# Design review: a minibinder for a bacterial N-acetyltransferase domain protein

The starting design is a helical minibinder of 65 residues that sits mainly with its second and third helices against its target, an N-acetyltransferase domain-containing protein from the Terrabacteria group. All structures and binding effects described here are predictions, and nothing has been measured.

Target sequence: MDIEKIYGDLPTLETDRLILRKITGEDVEDMFSYGSNDEVSKYVSWDTHRTLEDTKEFIDFVLGQYKNKKAAPWGIEYKENGKLIGTIEYIGWQPRHNSAEIGYVLHQEYWGKGITTEAAKELLAFGFNKMELVRVQARCLTENIGSQRVMEKIGMSYEGTTRKGMFIKGKHRDLKVYSILVEEFLTS

Starting design: MRQKTVEEVVETPKFQKHSRKFGRMFESKVLDALEEGVETEEDAEEAAKSISGVSKDDLVEIFLD

The two are predicted to dock like this:
Amino acid sequence: MDIEKIYGDLPTLETDRLILRKITGEDVEDMFSYGSNDEVSKYVSWDTHRTLEDTKEFIDFVLGQYKNKKAAPWGIEYKENGKLIGTIEYIGWQPRHNSAEIGYVLHQEYWGKGITTEAAKELLAFGFNKMELVRVQARCLTENIGSQRVMEKIGMSYEGTTRKGMFIKGKHRDLKVYSILVEEFLTS
Amino acid sequence: MRQKTVEEVVETPKFQKHSRKFGRMFESKVLDALEEGVETEEDAEEAAKSISGVSKDDLVEIFLD
Repeated sequence: MDIEKIYGDLPTLETDRLILRKITGEDVEDMFSYGSNDEVSKYVSWDTHRTLEDTKEFIDFVLGQYKNKKAAPWGIEYKENGKLIGTIEYIGWQPRHNSAEIGYVLHQEYWGKGITTEAAKELLAFGFNKMELVRVQARCLTENIGSQRVMEKIGMSYEGTTRKGMFIKGKHRDLKVYSILVEEFLTS
Repeated sequence: MRQKTVEEVVETPKFQKHSRKFGRMFESKVLDALEEGVETEEDAEEAAKSISGVSKDDLVEIFLD
């Protein structure tokens, strides 16, 4: 599968409550509202945004990826209020292995409502049906219980913990690894 | 100049600086470029064309020792 076939015109995806769409320059304030929250950035590799310019730099990077037809995130729009409330993406798509890693972040006010699970299930369907994936994995810090629950709810299986598996914010961190296979998704 | 190993790249202060701005999307782009081979400044400049928001000088420092 050619990366440009997918990312050259990133499709808009839709669920009951969500629109997964390209991020735009108009999303800066909505993204800042969750990106400036230390609880949201607690377990990710990027620093909490301190100013709107921090968020604008991130959005400009994303817009550059869209323009260059490279892998880039979907924005998660909440249909009820039209706000951007998070992002979801495939990290490290390896077409020669038909595998990718999924990652997500969500505005704290929307936690505990099944929204990340809803977005992730839609992206899994896209990955298995349109990107020819046979395996999707996710990794989280061992302390990130919320992300572990999402991985379980979308049908992933625990594979183990990679000791010092990623260098994040100046420290080597342990990561739990979960995965789901295409045959598991199709029979679920 | 030689290409850094993955371990050397991820511990480079400039890599960490940009990773803290752009997250794992940036990390993935850099690691993909290393897998394809970045052995010269010209290779790093070519990689820079697909990694927006990061200067060529920073990418040379990230990839090459």

Binder Phe22 and Met25 cover target Phe58 and Phe61, while binder Glu11 and Gln16 lie against target Phe167. Binder Arg20 pairs its backbone with that of target Asp47. Salt bridges join binder Lys21, Arg24 and Glu35 to target Glu57, Glu101 and Arg96, respectively.

Each trial makes replacements in the current lead, initially this design, and is compared with it. Only favored sets of replacements carry forward.

## Trial 1: E11Q + R20Q

E11Q + R20Q is disfavored by the calculation. Binder Gln11 loses glutamate's contact with target Phe167. Gln20 keeps the backbone bond to target Asp47 but no longer reaches target Lys169. Either loss could be responsible.

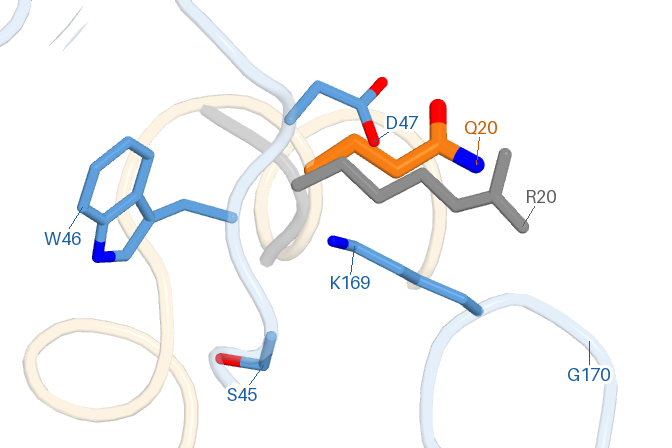
R20Q near target Asp47 and Lys169, with the old side chain gray, the new one orange and target residues blue. Dashes in these pictures mark polar contacts in a single prediction; only those that persist from model to model count as bonds in the text.

## Trial 2: S19L + M25L + G53Q

The calculation strongly disfavors S19L + M25L + G53Q and cannot place the binder reliably. In the current lead, Ser19 grazes target Ser45 and Trp46, Met25 covers the aromatic patch, and Gly53 has no lasting contact. Leucine may crowd position 19, but without a dependable structure the cause stays open.

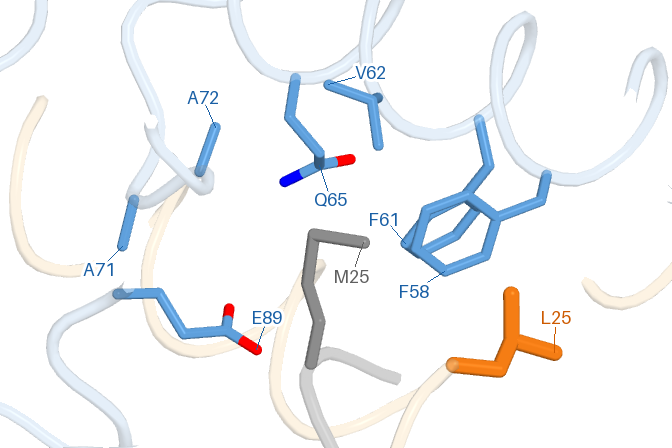
M25L overlaid on the earlier pose, near target Phe58, Phe61 and Ala71.

## Trial 3: R24P + G53Q

R24P + G53Q is neither favored nor disfavored. Binder Pro24 still touches target Ile91 but gives up target Met166 and the Glu101 salt bridge. It also removes a positive charge near target Arg139. Binder Gln53 adds packing against target Asp60 and Phe61, so gains and losses may cancel.

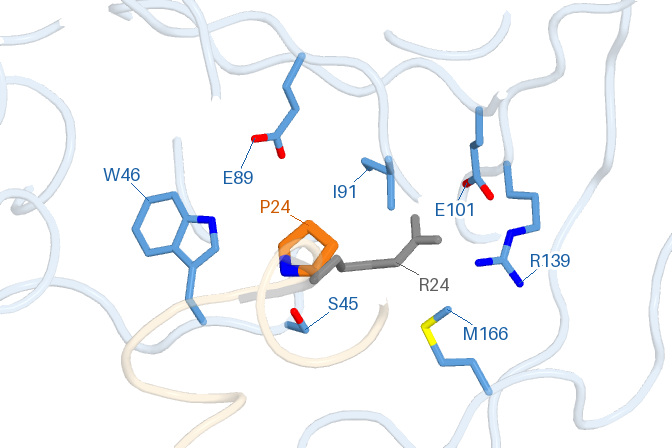
R24P among target Ile91, Glu101, Arg139 and Met166.

## Trial 4: K29L + K49F + G53Q

K29L + K49F + G53Q is favored by the calculation and becomes the current lead. Binder Leu29 exchanges lysine's contacts with target Gln65 and Ala71 for packing against target Phe61, a ring that binder Gln53 and Ser52 now also cover. Binder Phe49, like the lysine before it, only brushes target Asn68. Better burial of the nonpolar ring is a plausible explanation, although no replacement is tested alone.

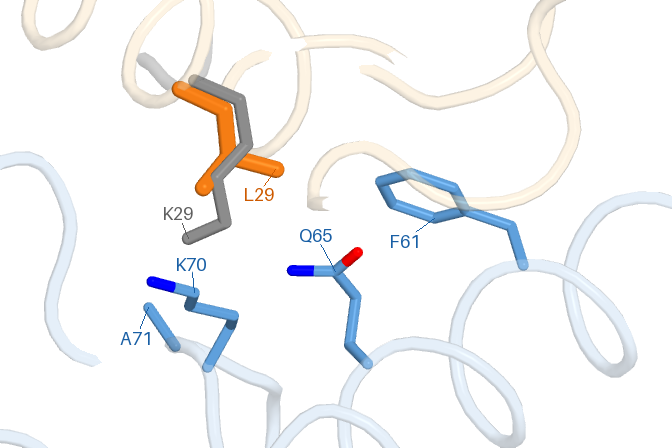
K29L beside target Phe61, Gln65 and Ala71.

## Trial 5: V10A + L29K

With V10A + L29K, the design is disfavored. Binder Ala10 scarcely reaches target Phe167, where valine makes good contact. Binder Lys29 leaves target Phe61 and returns to Gln65 and the Ala71 backbone. Each replacement withdraws nonpolar cover from an aromatic ring, which may explain the decline.

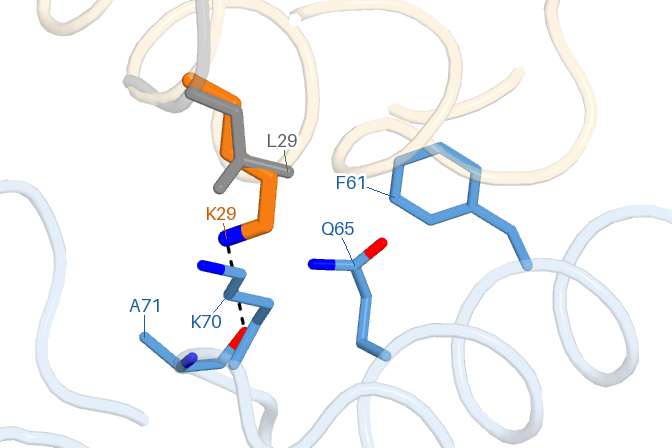
L29K beside target Phe61, Gln65 and Ala71.

## Trial 6: S19P + S52D

S19P + S52D is heavily disfavored, and no trustworthy complex emerges. Ser52 of the current lead nestles against target Phe61, Gly64 and Gln65, where a charged aspartate may fit poorly. Proline at position 19 could also distort the binder's second helix.

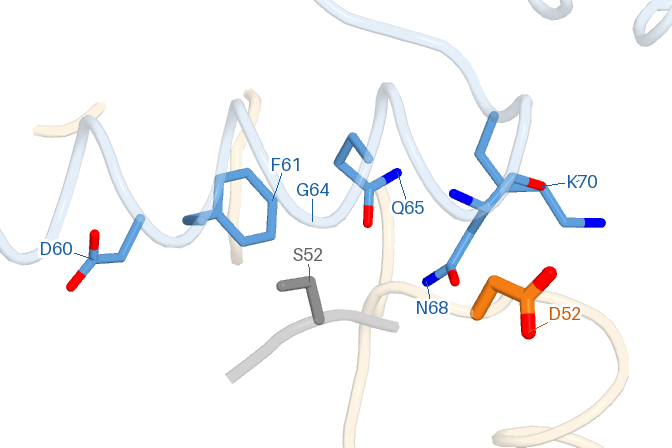
S52D overlaid on the earlier pose, near target Phe61, Gly64 and Gln65.

## Trial 7: L29Y + D32N

The calculation disfavors L29Y + D32N. Binder Tyr29 finds no stable contact to replace leucine's with target Phe61, suggesting that a larger ring is no substitute here. Binder Asn32 loses aspartate's hydrogen bond to target Gln94, and the backbone bond from binder Ser52 to target Gln65 also disappears.

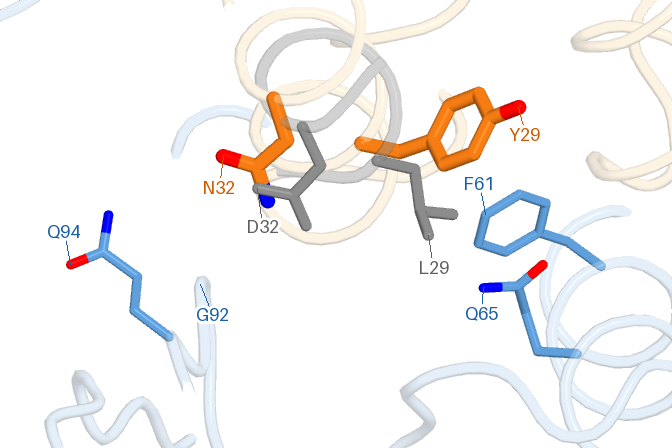
D32N and L29Y with target Phe61, Gly92 and Gln94.

## Trial 8: V10I + H18Y

V10I + H18Y is favored, and both replacements join the current lead. Binder Ile10 rests on target Phe167 as valine does, and neither histidine nor tyrosine at position 18 holds a target contact. The contacts do not explain the gain, though isoleucine may cover the ring more fully.

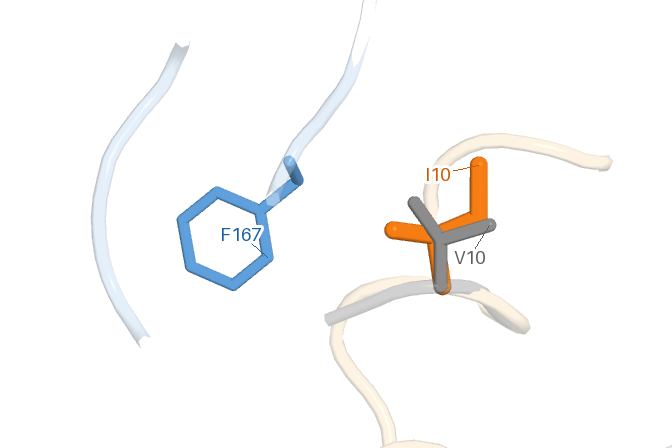
V10I beside target Phe167.

## Trial 9: R20Y + Q53R

The pair R20Y + Q53R is disfavored by the calculation. Binder Tyr20 preserves the backbone bond and packing at target Asp47 but cannot form arginine's salt bridge. Binder Arg53 gains one with target Asp60, while binder Gln16 and Leu29 come away from target Phe167 and Phe61, respectively. The new charge pair apparently does not repay these losses.

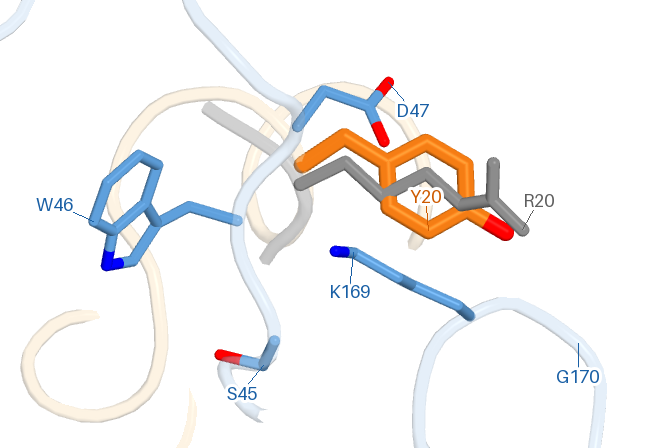
R20Y near target Asp47 and Lys169.

## Trial 10: M25I + S28Y

M25I + S28Y comes out about level with the current lead and is not kept. Binder Ile25 gains target Phe61 and loses Pro73. Binder Tyr28 lies against target Ile91 and Gly92, which serine only skims, and hydrogen-bonds to the target's Trp93 backbone. Binder Leu29 loses its Phe61 contact, perhaps offsetting these additions.

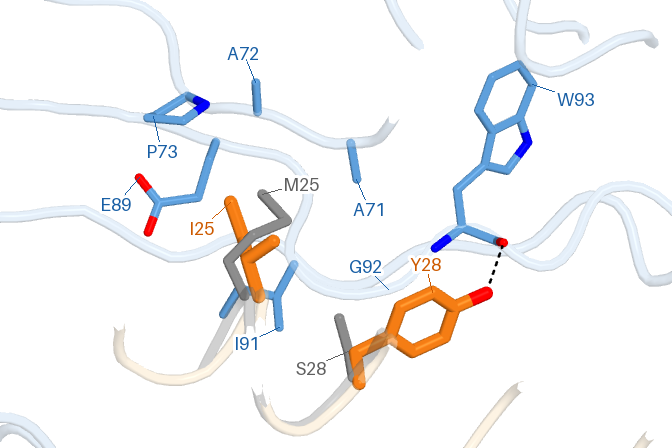
M25I and S28Y with target Ala71, Pro73, Ile91 and Trp93.

## Trial 11: K21F + S52H

The calculation strongly disfavors K21F + S52H, leaving the binder's placement uncertain. Phenylalanine cannot reproduce the salt bridge from binder Lys21 to target Glu57, and histidine may be too bulky for the close approach that binder Ser52 makes to the target helix.

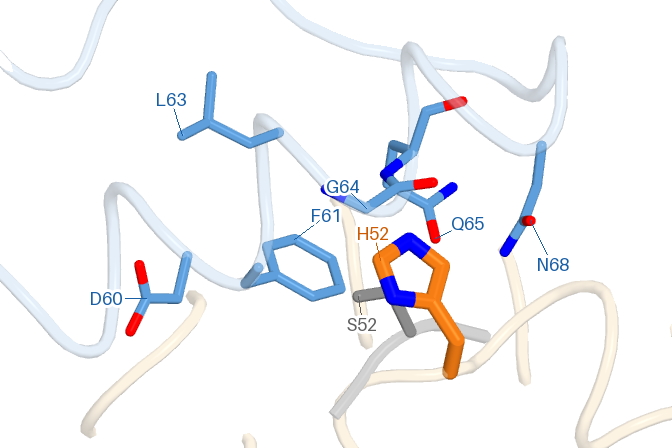
S52H overlaid on the earlier pose, near target Phe61, Gly64 and Gln65.

## Trial 12: I10Y + G23Y + E35N

I10Y + G23Y + E35N is disfavored by a wide margin, with no reliable bound arrangement. In the current lead, Ile10 meets target Phe167, Gly23 grazes target Ser45 and Trp46, and Glu35 makes little contact. Tyrosine at position 23 might clash or disturb the binder's turn, but the other replacements cannot be cleared.

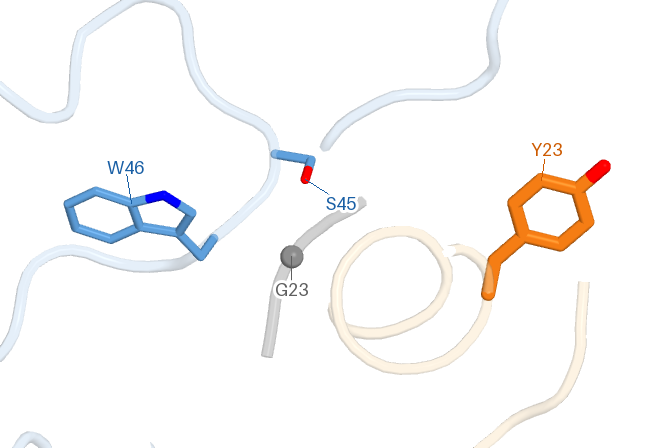
G23Y overlaid on the earlier pose, beside target Ser45 and Trp46.

## Trial 13: M25L + F49K

The calculation favors M25L + F49K, making this variant the current lead. Binder Leu25 keeps target Ala71 and gains Phe61, giving up methionine's contacts with target Ala72, Pro73 and Glu89. Binder position 49 bonds to target Asn68 through the backbone with either side chain. Added cover on Phe61 may help, and the result suggests that leucine alone does not explain trial 2.

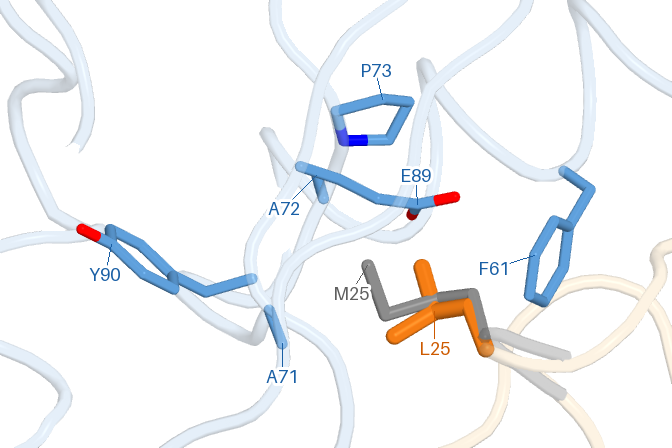
M25L among target Phe61, Ala71, Pro73 and Glu89.

## Trial 14: L29G + E35S

L29G + E35S is disfavored. Binder Gly29 has no side chain to lay against target Phe61, and binder Ser35 loses the salt bridge to target Arg96. Glycine may also loosen the binder's third helix.

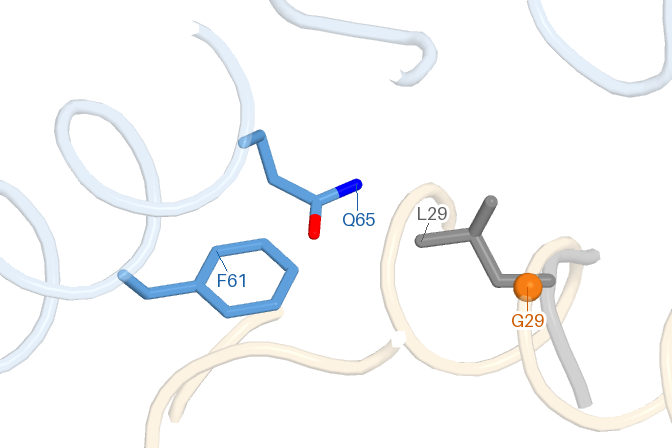
L29G beside target Phe61 and Gln65.

## Trial 15: R24K + L29E

R24K + L29E is strongly disfavored by the calculation. Binder Lys24 retains arginine's packing and its salt bridge to target Glu101. Binder Glu29 leaves target Phe61 for a hydrogen bond to target Gln65 and a salt bridge to Lys70, while binder Ser52 loses its Phe61 packing and Gln65 backbone bond. The contacts point toward position 29 as the larger cost, without proving it.

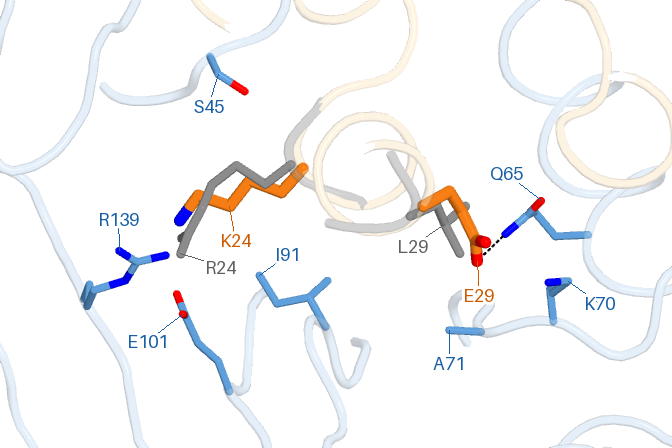
R24K and L29E with target Gln65, Lys70, Ile91 and Glu101.

## Trial 16: K21H + R24I

For K21H + R24I the calculation is sharply unfavorable, and the binder adopts a different pose. Binder His21 trades the salt bridge with target Glu57 for contacts with target Phe58, Phe61 and Glu89. Binder Ile24 keeps only target Met166. Removing both positive charges may release the pairings that orient the binder.

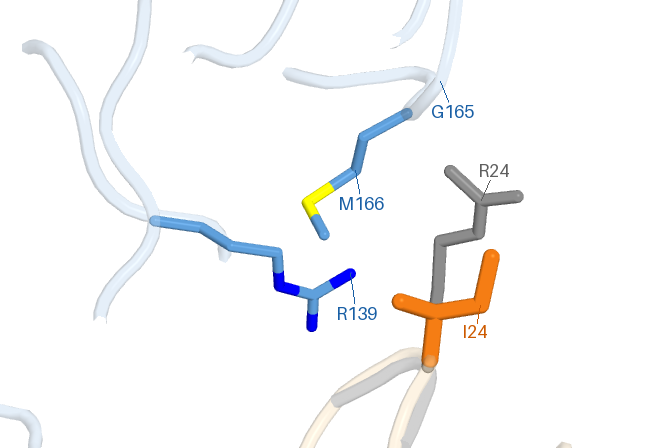
R24I near target Arg139 and Met166, with the earlier binder overlaid on the variant's pose.

## The resulting design

The best design comes from trial 13 and is strongly favored over the start by the calculation. It carries V10I + H18Y + M25L + K29L + G53Q, with Lys49 restored, and its interface is predicted with confidence.

Final sequence: MRQKTVEEVIETPKFQKYSRKFGRLFESLVLDALEEGVETEEDAEEAAKSISQVSKDDLVEIFLD

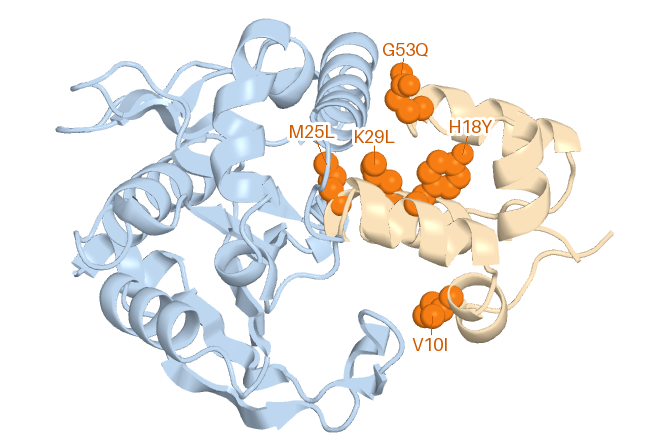
The final complex, with the target pale blue, the binder pale orange and side chains that differ from the start as orange spheres.

## What this target wants

The predictions favor a binder that surrounds target Phe61, here with Phe22, Leu25, Leu29, a small Ser52 and Gln53. They also favor covering target Phe167 with a branched nonpolar side chain at binder position 10, alongside Gln16. Around these patches, the preferred design pairs binder Arg20, Lys21, Arg24 and Glu35 with target Asp47, Glu57, Glu101 and Arg96, and binder Asp32 with target Gln94. The charge at position 24 may be dispensable.

Because replacements are always tested together, the cautions are inferences. The predictions argue against charged residues, glycine or tyrosine at binder position 29, against removing the charges of Arg20 or Lys21, and against larger side chains or proline where the binder's small Ser19, Gly23 and Ser52 lie close to the target.